# Redesigning a minibinder for a helix-hairpin-helix protein

The target is a helix-hairpin-helix domain-containing protein from Bacillota.

Target sequence: MTPPDESGPAAGAQGEPAEETAPPAPGDQAVEEEAASFRLDPNTASYEELQTLPGIGPVLAARIIEYRETMGKFRTIDDLLAVKGIGEKTLAKIRPYLVIKE

Starting binder: NLRAALRILRALIDRGKANPKYRDEVRGYEKYYRKFYRILMRVENGEDYGYDPEDGSSLEEDYRWALRASKMFIARLRALLN

Backbone model:
Amino acid sequence: MTPPDESGPAAGAQGEPAEETAPPAPGDQAVEEEAASFRLDPNTASYEELQTLPGIGPVLAARIIEYRETMGKFRTIDDLLAVKGIGEKTLAKIRPYLVIKE
Amino acid sequence: NLRAALRILRALIDRGKANPKYRDEVRGYEKYYRKFYRILMRVENGEDYGYDPEDGSSLEEDYRWALRASKMFIARLRALLN
């Protein structure tokens, strides 16, 4: 079985036993995925979890929950601007801690 | 101004209610429309309490919120119903 070398020499390894198995470096992607797992989803976060966000106390947390119960869900993080008491400044502070998972 | 935004929002809500596909989703918009309309009436009737008796926000803060949220809902309903 002759191993023709059609692809780049990145193979450094050209054979059925050693196919293109150069996965991306896992460090950066794995860290980003792990960091995202610590973020809160405004569609599922509890009343108490929402209050861990900077500038979000009991009143704003309750309004976030009321919004998602009334409107169904936040479709984008910017939808939080429709919540009474959350303006651009507050959204900028909390955005790094938020994710919308589907 | 808020009155103009609410006229548009009302019309879009009514269009959504007439379409069975969107009727349930539009129900949430109607709840917020009623909140915004109460704020408009406070402004236009000169009922200046200086704050919302229910949660302590000023009428000015309420007006700014209602206008902003109404504009966002108008854009969303236009995209949904097109």

Every structure and every effect on binding described here comes from a computational prediction, not a measurement.

## 1. R23E

R23E leaves predicted affinity about the same. Neither arginine nor glutamate at this spot in the binder's second helix makes a steady contact with the target. A salt bridge between binder Lys31 and target Glu66 drops out at little apparent cost. The starting design remains the baseline.

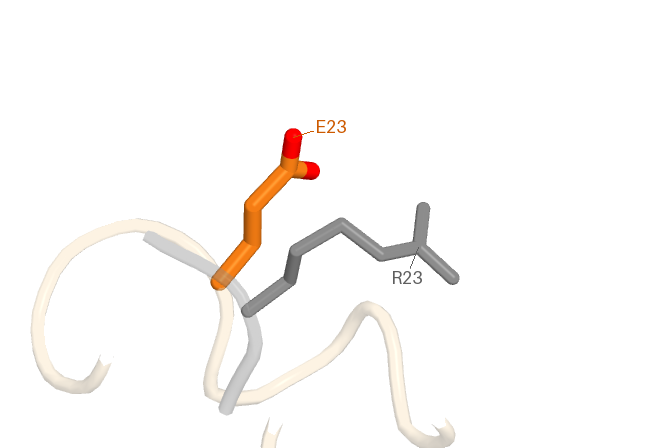
R23E, with no target residue near enough to draw; close-ups show the old side chain in gray, the new one in orange and any target residues in blue. Here and below, any dashes link polar atoms that lie close in one sampled model; the text follows the consensus of the predictions, so the two can differ.

## 2. D55N+A69F+R76M

With D55N+A69F+R76M, predicted affinity falls sharply, and the binder can no longer be placed reliably. In the baseline, loop residue Asp55 forms salt bridges with target Arg63 and Lys84. On the third helix, Ala69 rests against target Ala82, while Arg76 pairs with target Asp79 and lies against Arg75.

Asparagine removes a useful charge, and phenylalanine may be too bulky for alanine's place, but this variant cannot separate the effects.

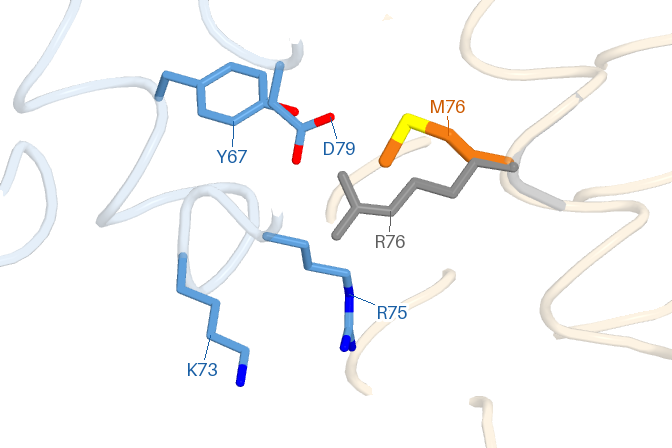
R76M, laid onto the baseline pose, with target Tyr67, Lys73, Arg75 and Asp79.

## 3. W65M

W65M ranks far worse. Trp65, on the binder's third helix, hydrogen bonds to the backbone of target Ala82 and lies against Lys84. Methionine has neither the ring NH nor the broad, flat face for these jobs, which may be why no dependable binding mode emerges.

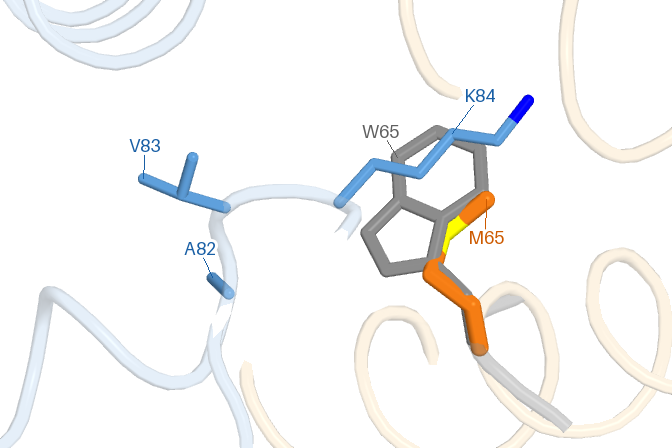
W65M, laid onto the baseline pose, with target Ala82, Val83 and Lys84.

## 4. M72I

M72I is expected to enhance affinity. Isoleucine on the third helix touches the same target residues as methionine did: Asp79, Leu81 and Ala82. Nearby, binder Arg76 gains a hydrogen bond to the backbone of target Lys73.

The stiffer, branched side chain may fit this shared patch more snugly, although the contacts alone don't establish that. This variant becomes the baseline.

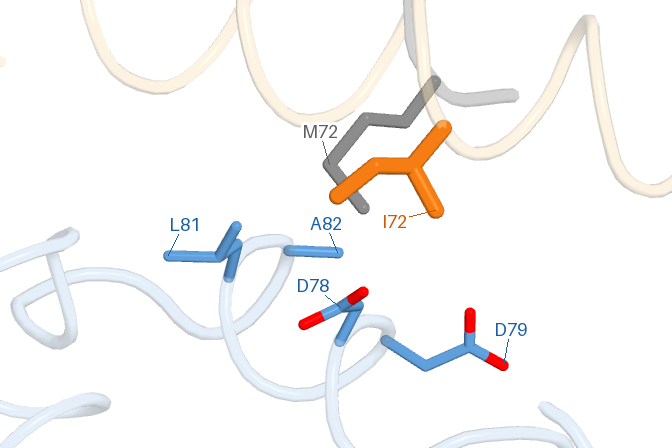
M72I beside target Asp78, Asp79, Leu81 and Ala82.

## 5. Y32L

Predicted affinity falls steeply with Y32L, and the binder's position becomes uncertain. Tyr32 reaches from the second helix to target Tyr67, Thr70 and Met71. Leucine is hydrophobic too, but it is shorter and has no ring, so it probably cannot cover the same surface.

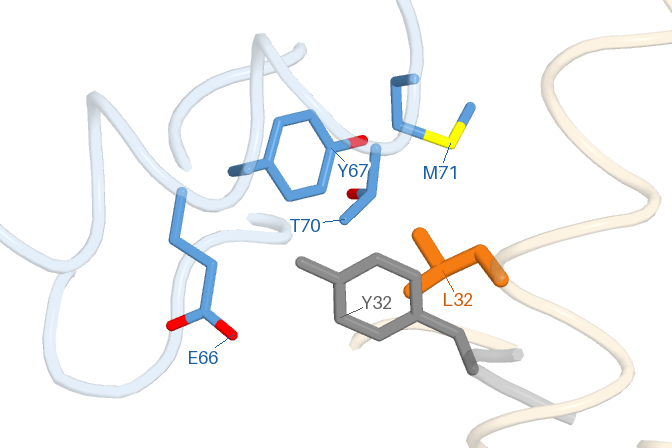
Y32L beside target Glu66, Tyr67, Thr70 and Met71.

## 6. W65K

W65K is expected to reduce affinity greatly, and it yields no trustworthy complex. Lysine gives up the ring that met target Ala82 and Lys84, and would bring a positive charge close to the latter. Since neutral methionine also fares badly here, the missing ring is the likelier common cause.

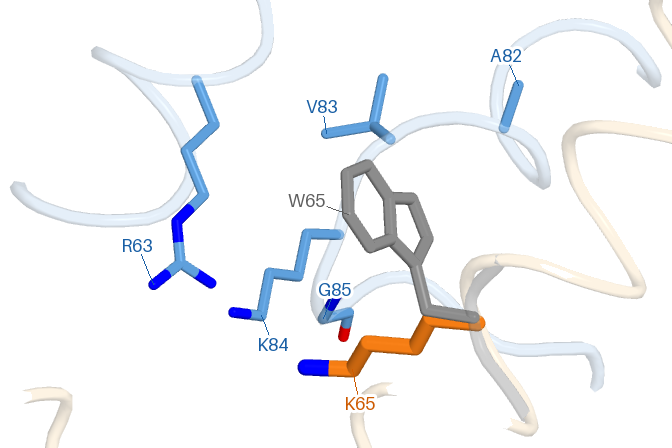
W65K, laid onto the baseline pose, with target Arg63 and Ala82 through Gly85.

## 7. R68H

R68H ranks much worse than the baseline. From the third helix, Arg68 hydrogen bonds to the backbone of target Leu81 and Ile86 and leans on Leu81. Histidine only grazes target Glu88, and binder Tyr32 also loses touch with target Thr70. The short ring seems unable to reach the backbone groups that a long, flexible hydrogen bond donor can.

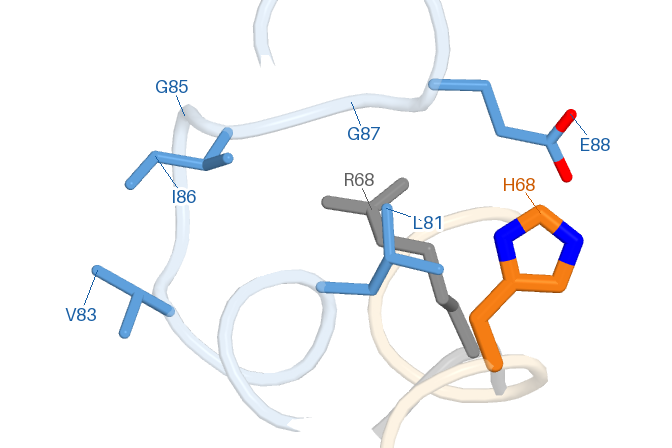
R68H with target Leu81, Ile86, Gly87 and Glu88.

## 8. D62E

Predicted affinity hardly moves with D62E. Glutamate keeps this third-helix position's salt bridge to target Lys84 and adds some packing against it, while binder Ser57 loses its hydrogen bond to the same lysine. Either acid appears to serve, and the baseline keeps Asp62.

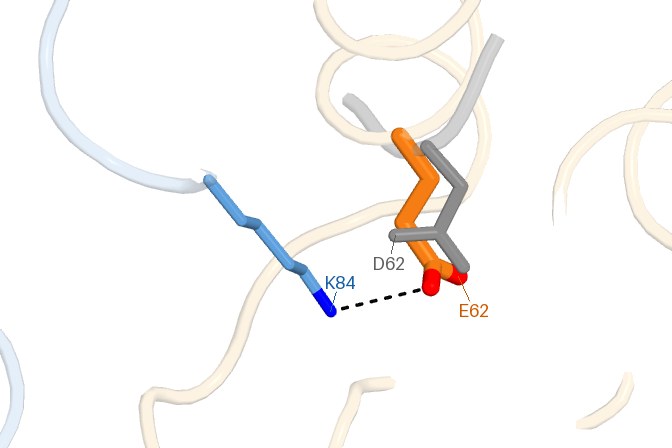
D62E next to target Lys84.

## 9. E25R+D55S+F73Y

For E25R+D55S+F73Y, predicted affinity falls a long way, with no reliable placement of the binder. Glu25, on the second helix, had formed a salt bridge with target Arg75, so arginine would swap attraction for repulsion. Serine cannot reproduce Asp55's salt bridges to target Arg63 and Lys84. Tyrosine adds a hydroxyl where Phe73, on the third helix, nestles against target Tyr67, Met71 and Ala82. Any or all of these could be responsible.

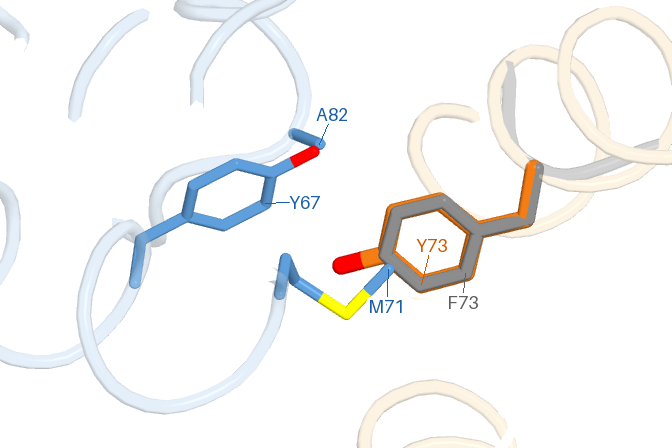
F73Y, laid onto the baseline pose, with target Tyr67, Met71 and Ala82.

## 10. K31Y+R34D+R76M

Predicted affinity rises with K31Y+R34D+R76M. On the second helix, Lys31 only brushed target Glu66 and Thr70, whereas tyrosine settles against both and hydrogen bonds to Glu66. Position 34 has no steady target contact before or after.

Met76 gives up arginine's salt bridge to target Asp79 and its hydrogen bonds to Tyr67 and the Lys73 backbone. It still lies against target Arg75, now without a like charge. Binder Ile72 also loses contact with Asp79.

Added packing and reduced repulsion are both plausible contributors, though this variant cannot divide the credit. All three replacements join the baseline.

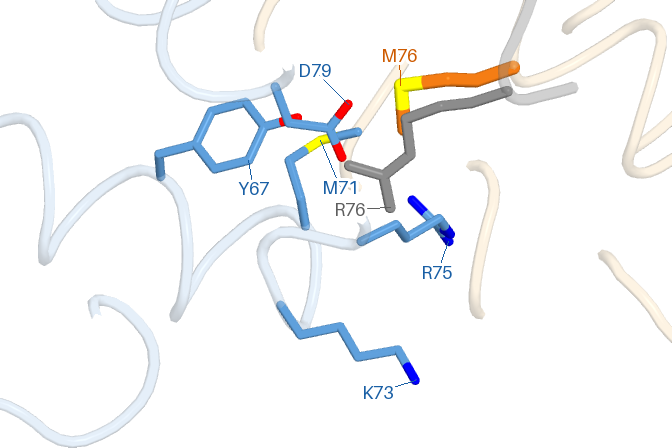
R76M among target Tyr67, Met71, Lys73, Arg75 and Asp79.

## 11. P53S

The P53S variant ranks about level with the baseline. This binder loop position has no lasting contact with the target as proline or serine, and any added flexibility seems to matter little. Pro53 stays.

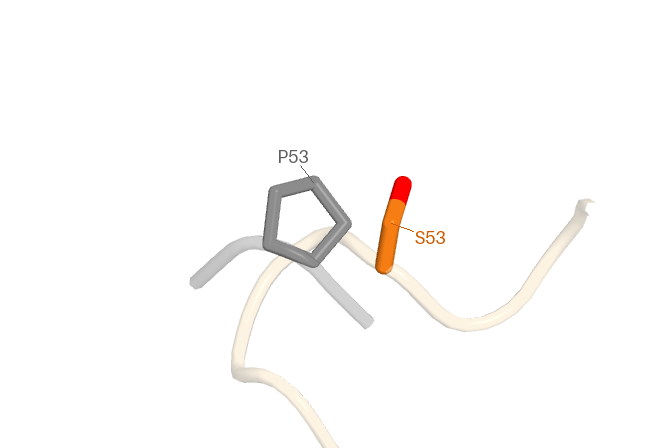
P53S, with no target residue close enough to draw.

## 12. K35I+K71R+A75P

K35I+K71R+A75P is expected to leave affinity essentially unchanged. Lys35, on the binder's second helix, only skimmed target Glu66, and isoleucine loses that contact. Binder positions 71 and 75, on the third helix, engage the target in neither form. Proline usually disturbs a helix, yet shows no clear cost in this combination. The baseline is kept.

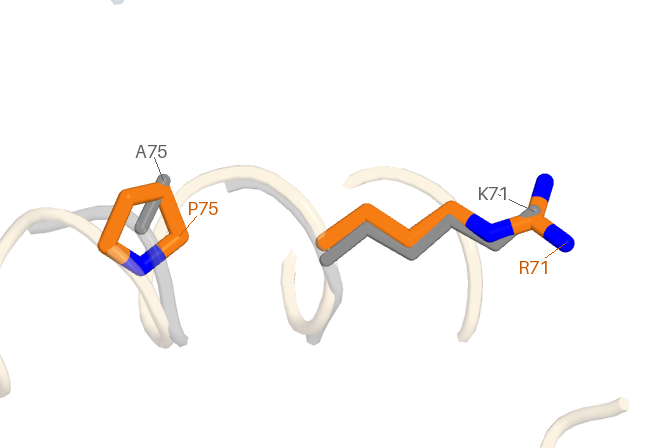
K71R and A75P, with no target residue within drawing range.

## 13. M76R

Predicted affinity falls when M76R puts the original arginine back. It regains the hydrogen bond to target Tyr67, though not the salt bridge to Asp79, and again sets a positive charge against target Arg75. Repulsion plausibly outweighs the hydrogen bond.

This single replacement shows that the predictions prefer methionine in the current baseline, so Met76 stays. It also suggests that R76M was not the main trouble in variant 2.

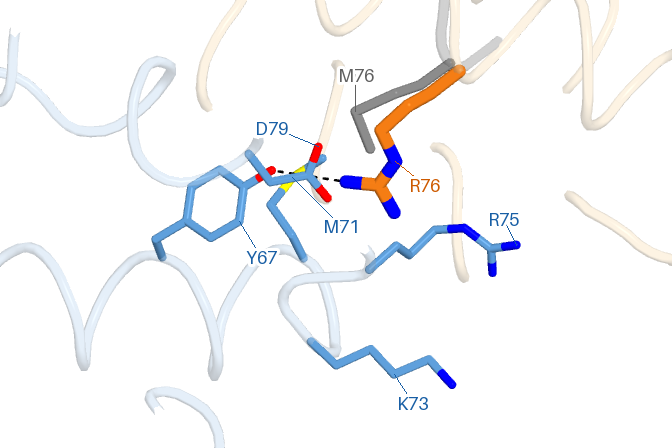
M76R among target Tyr67, Met71, Lys73, Arg75 and Asp79.

## 14. K35P+R68Q+I72V

The combination K35P+R68Q+I72V ranks far worse. Pro35 loses lysine's faint contact with target Glu66 and may distort the second helix close to Tyr31 and Tyr32. Gln68 preserves arginine's backbone hydrogen bonds to target Leu81 and Ile86, though without the charge. The smaller Val72 keeps target Ala82 but loses Leu81, and binder Met76 shifts from target Arg75 to Asp79.

These modest contact changes don't clearly explain so large a drop, and no one replacement can be blamed.

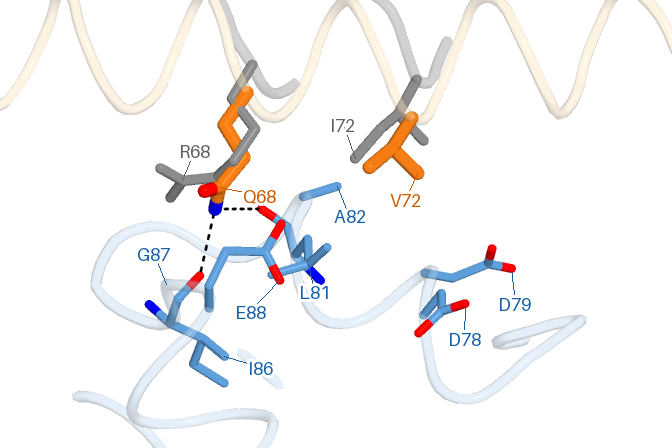
R68Q and I72V with target Asp79, Leu81, Ala82 and Ile86.

## 15. I8E

I8E makes no appreciable difference to predicted affinity. The position lies in the binder's first helix and forms no steady target contact with either side chain, which probably explains the tolerance. Ile8 is retained.

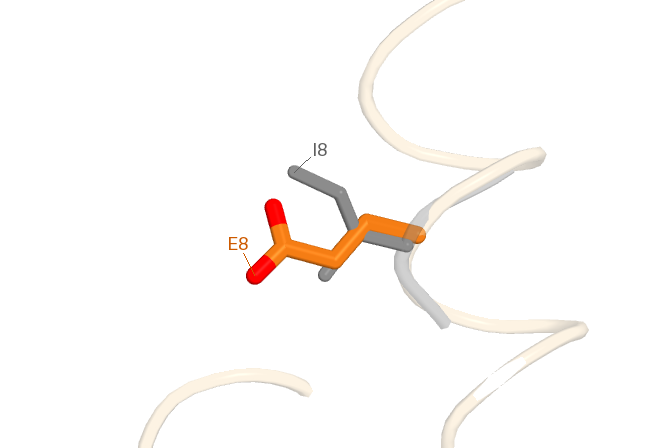
I8E, with no target residue near enough to show.

## 16. Y32L+K35H+I72M

Y32L+K35H+I72M is expected to reduce affinity severely, leaving the binding mode unresolved. The variant removes the Tyr32 ring from target Tyr67, Thr70 and Met71, replaces a lysine that scarcely reached Glu66, and undoes the favorable isoleucine beside Leu81 and Ala82. Y32L alone caused a similar drop in variant 5, making it the leading suspect, though the others may contribute.

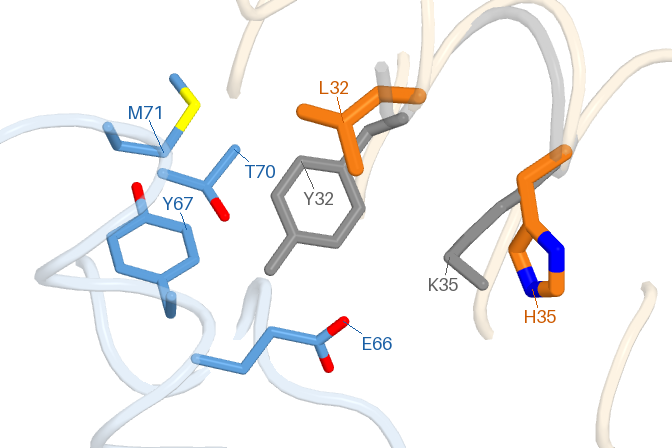
Y32L and K35H, laid onto the baseline pose, with target Glu66, Tyr67, Thr70 and Met71.

## What this target wants from a binder

The best design is variant 10, which carries K31Y+R34D+M72I+R76M relative to the start. It ranks far better than the starting binder, and its interface is predicted with confidence.

Final binder: NLRAALRILRALIDRGKANPKYRDEVRGYEYYYDKFYRILMRVENGEDYGYDPEDGSSLEEDYRWALRASKIFIAMLRALLN

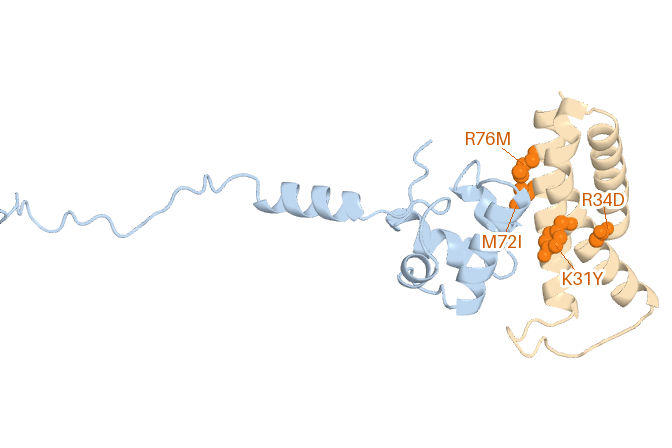
The final complex, with the target in pale blue, the binder in pale orange and the side chains that differ from the start as orange spheres.

The predictions favor aromatic side chains against the target helix bearing Glu66, Tyr67, Thr70 and Met71. Binder Tyr32 has the clearest support, with Tyr29, Tyr31 and Phe73 sharing that surface.

Around target Leu81 and Ala82, they favor close hydrophobic packing from binder Ala69 and Ile72, along with side chains that can hydrogen bond to the target's backbone: the ring of Trp65 and the long reach of Arg68.

The target's positive charges are best met, in these models, by acidic or neutral partners. Binder Asp55 pairs with Arg63 and Lys84, and either acid at position 62 pairs with Lys84. Target Arg75 takes a salt bridge from Glu25 and uncharged packing from Met76.

The predictions argue against giving up the rings at binder positions 32 and 65, shortening Arg68 to histidine, or placing arginine at 76. Removing the charges of Glu25 or Asp55, enlarging Ala69 or shrinking Ile72 also looks risky, although these were tried only in combinations. Binder positions 8, 23 and 53 make no steady contact and tolerate the replacements tried, with no predicted gain.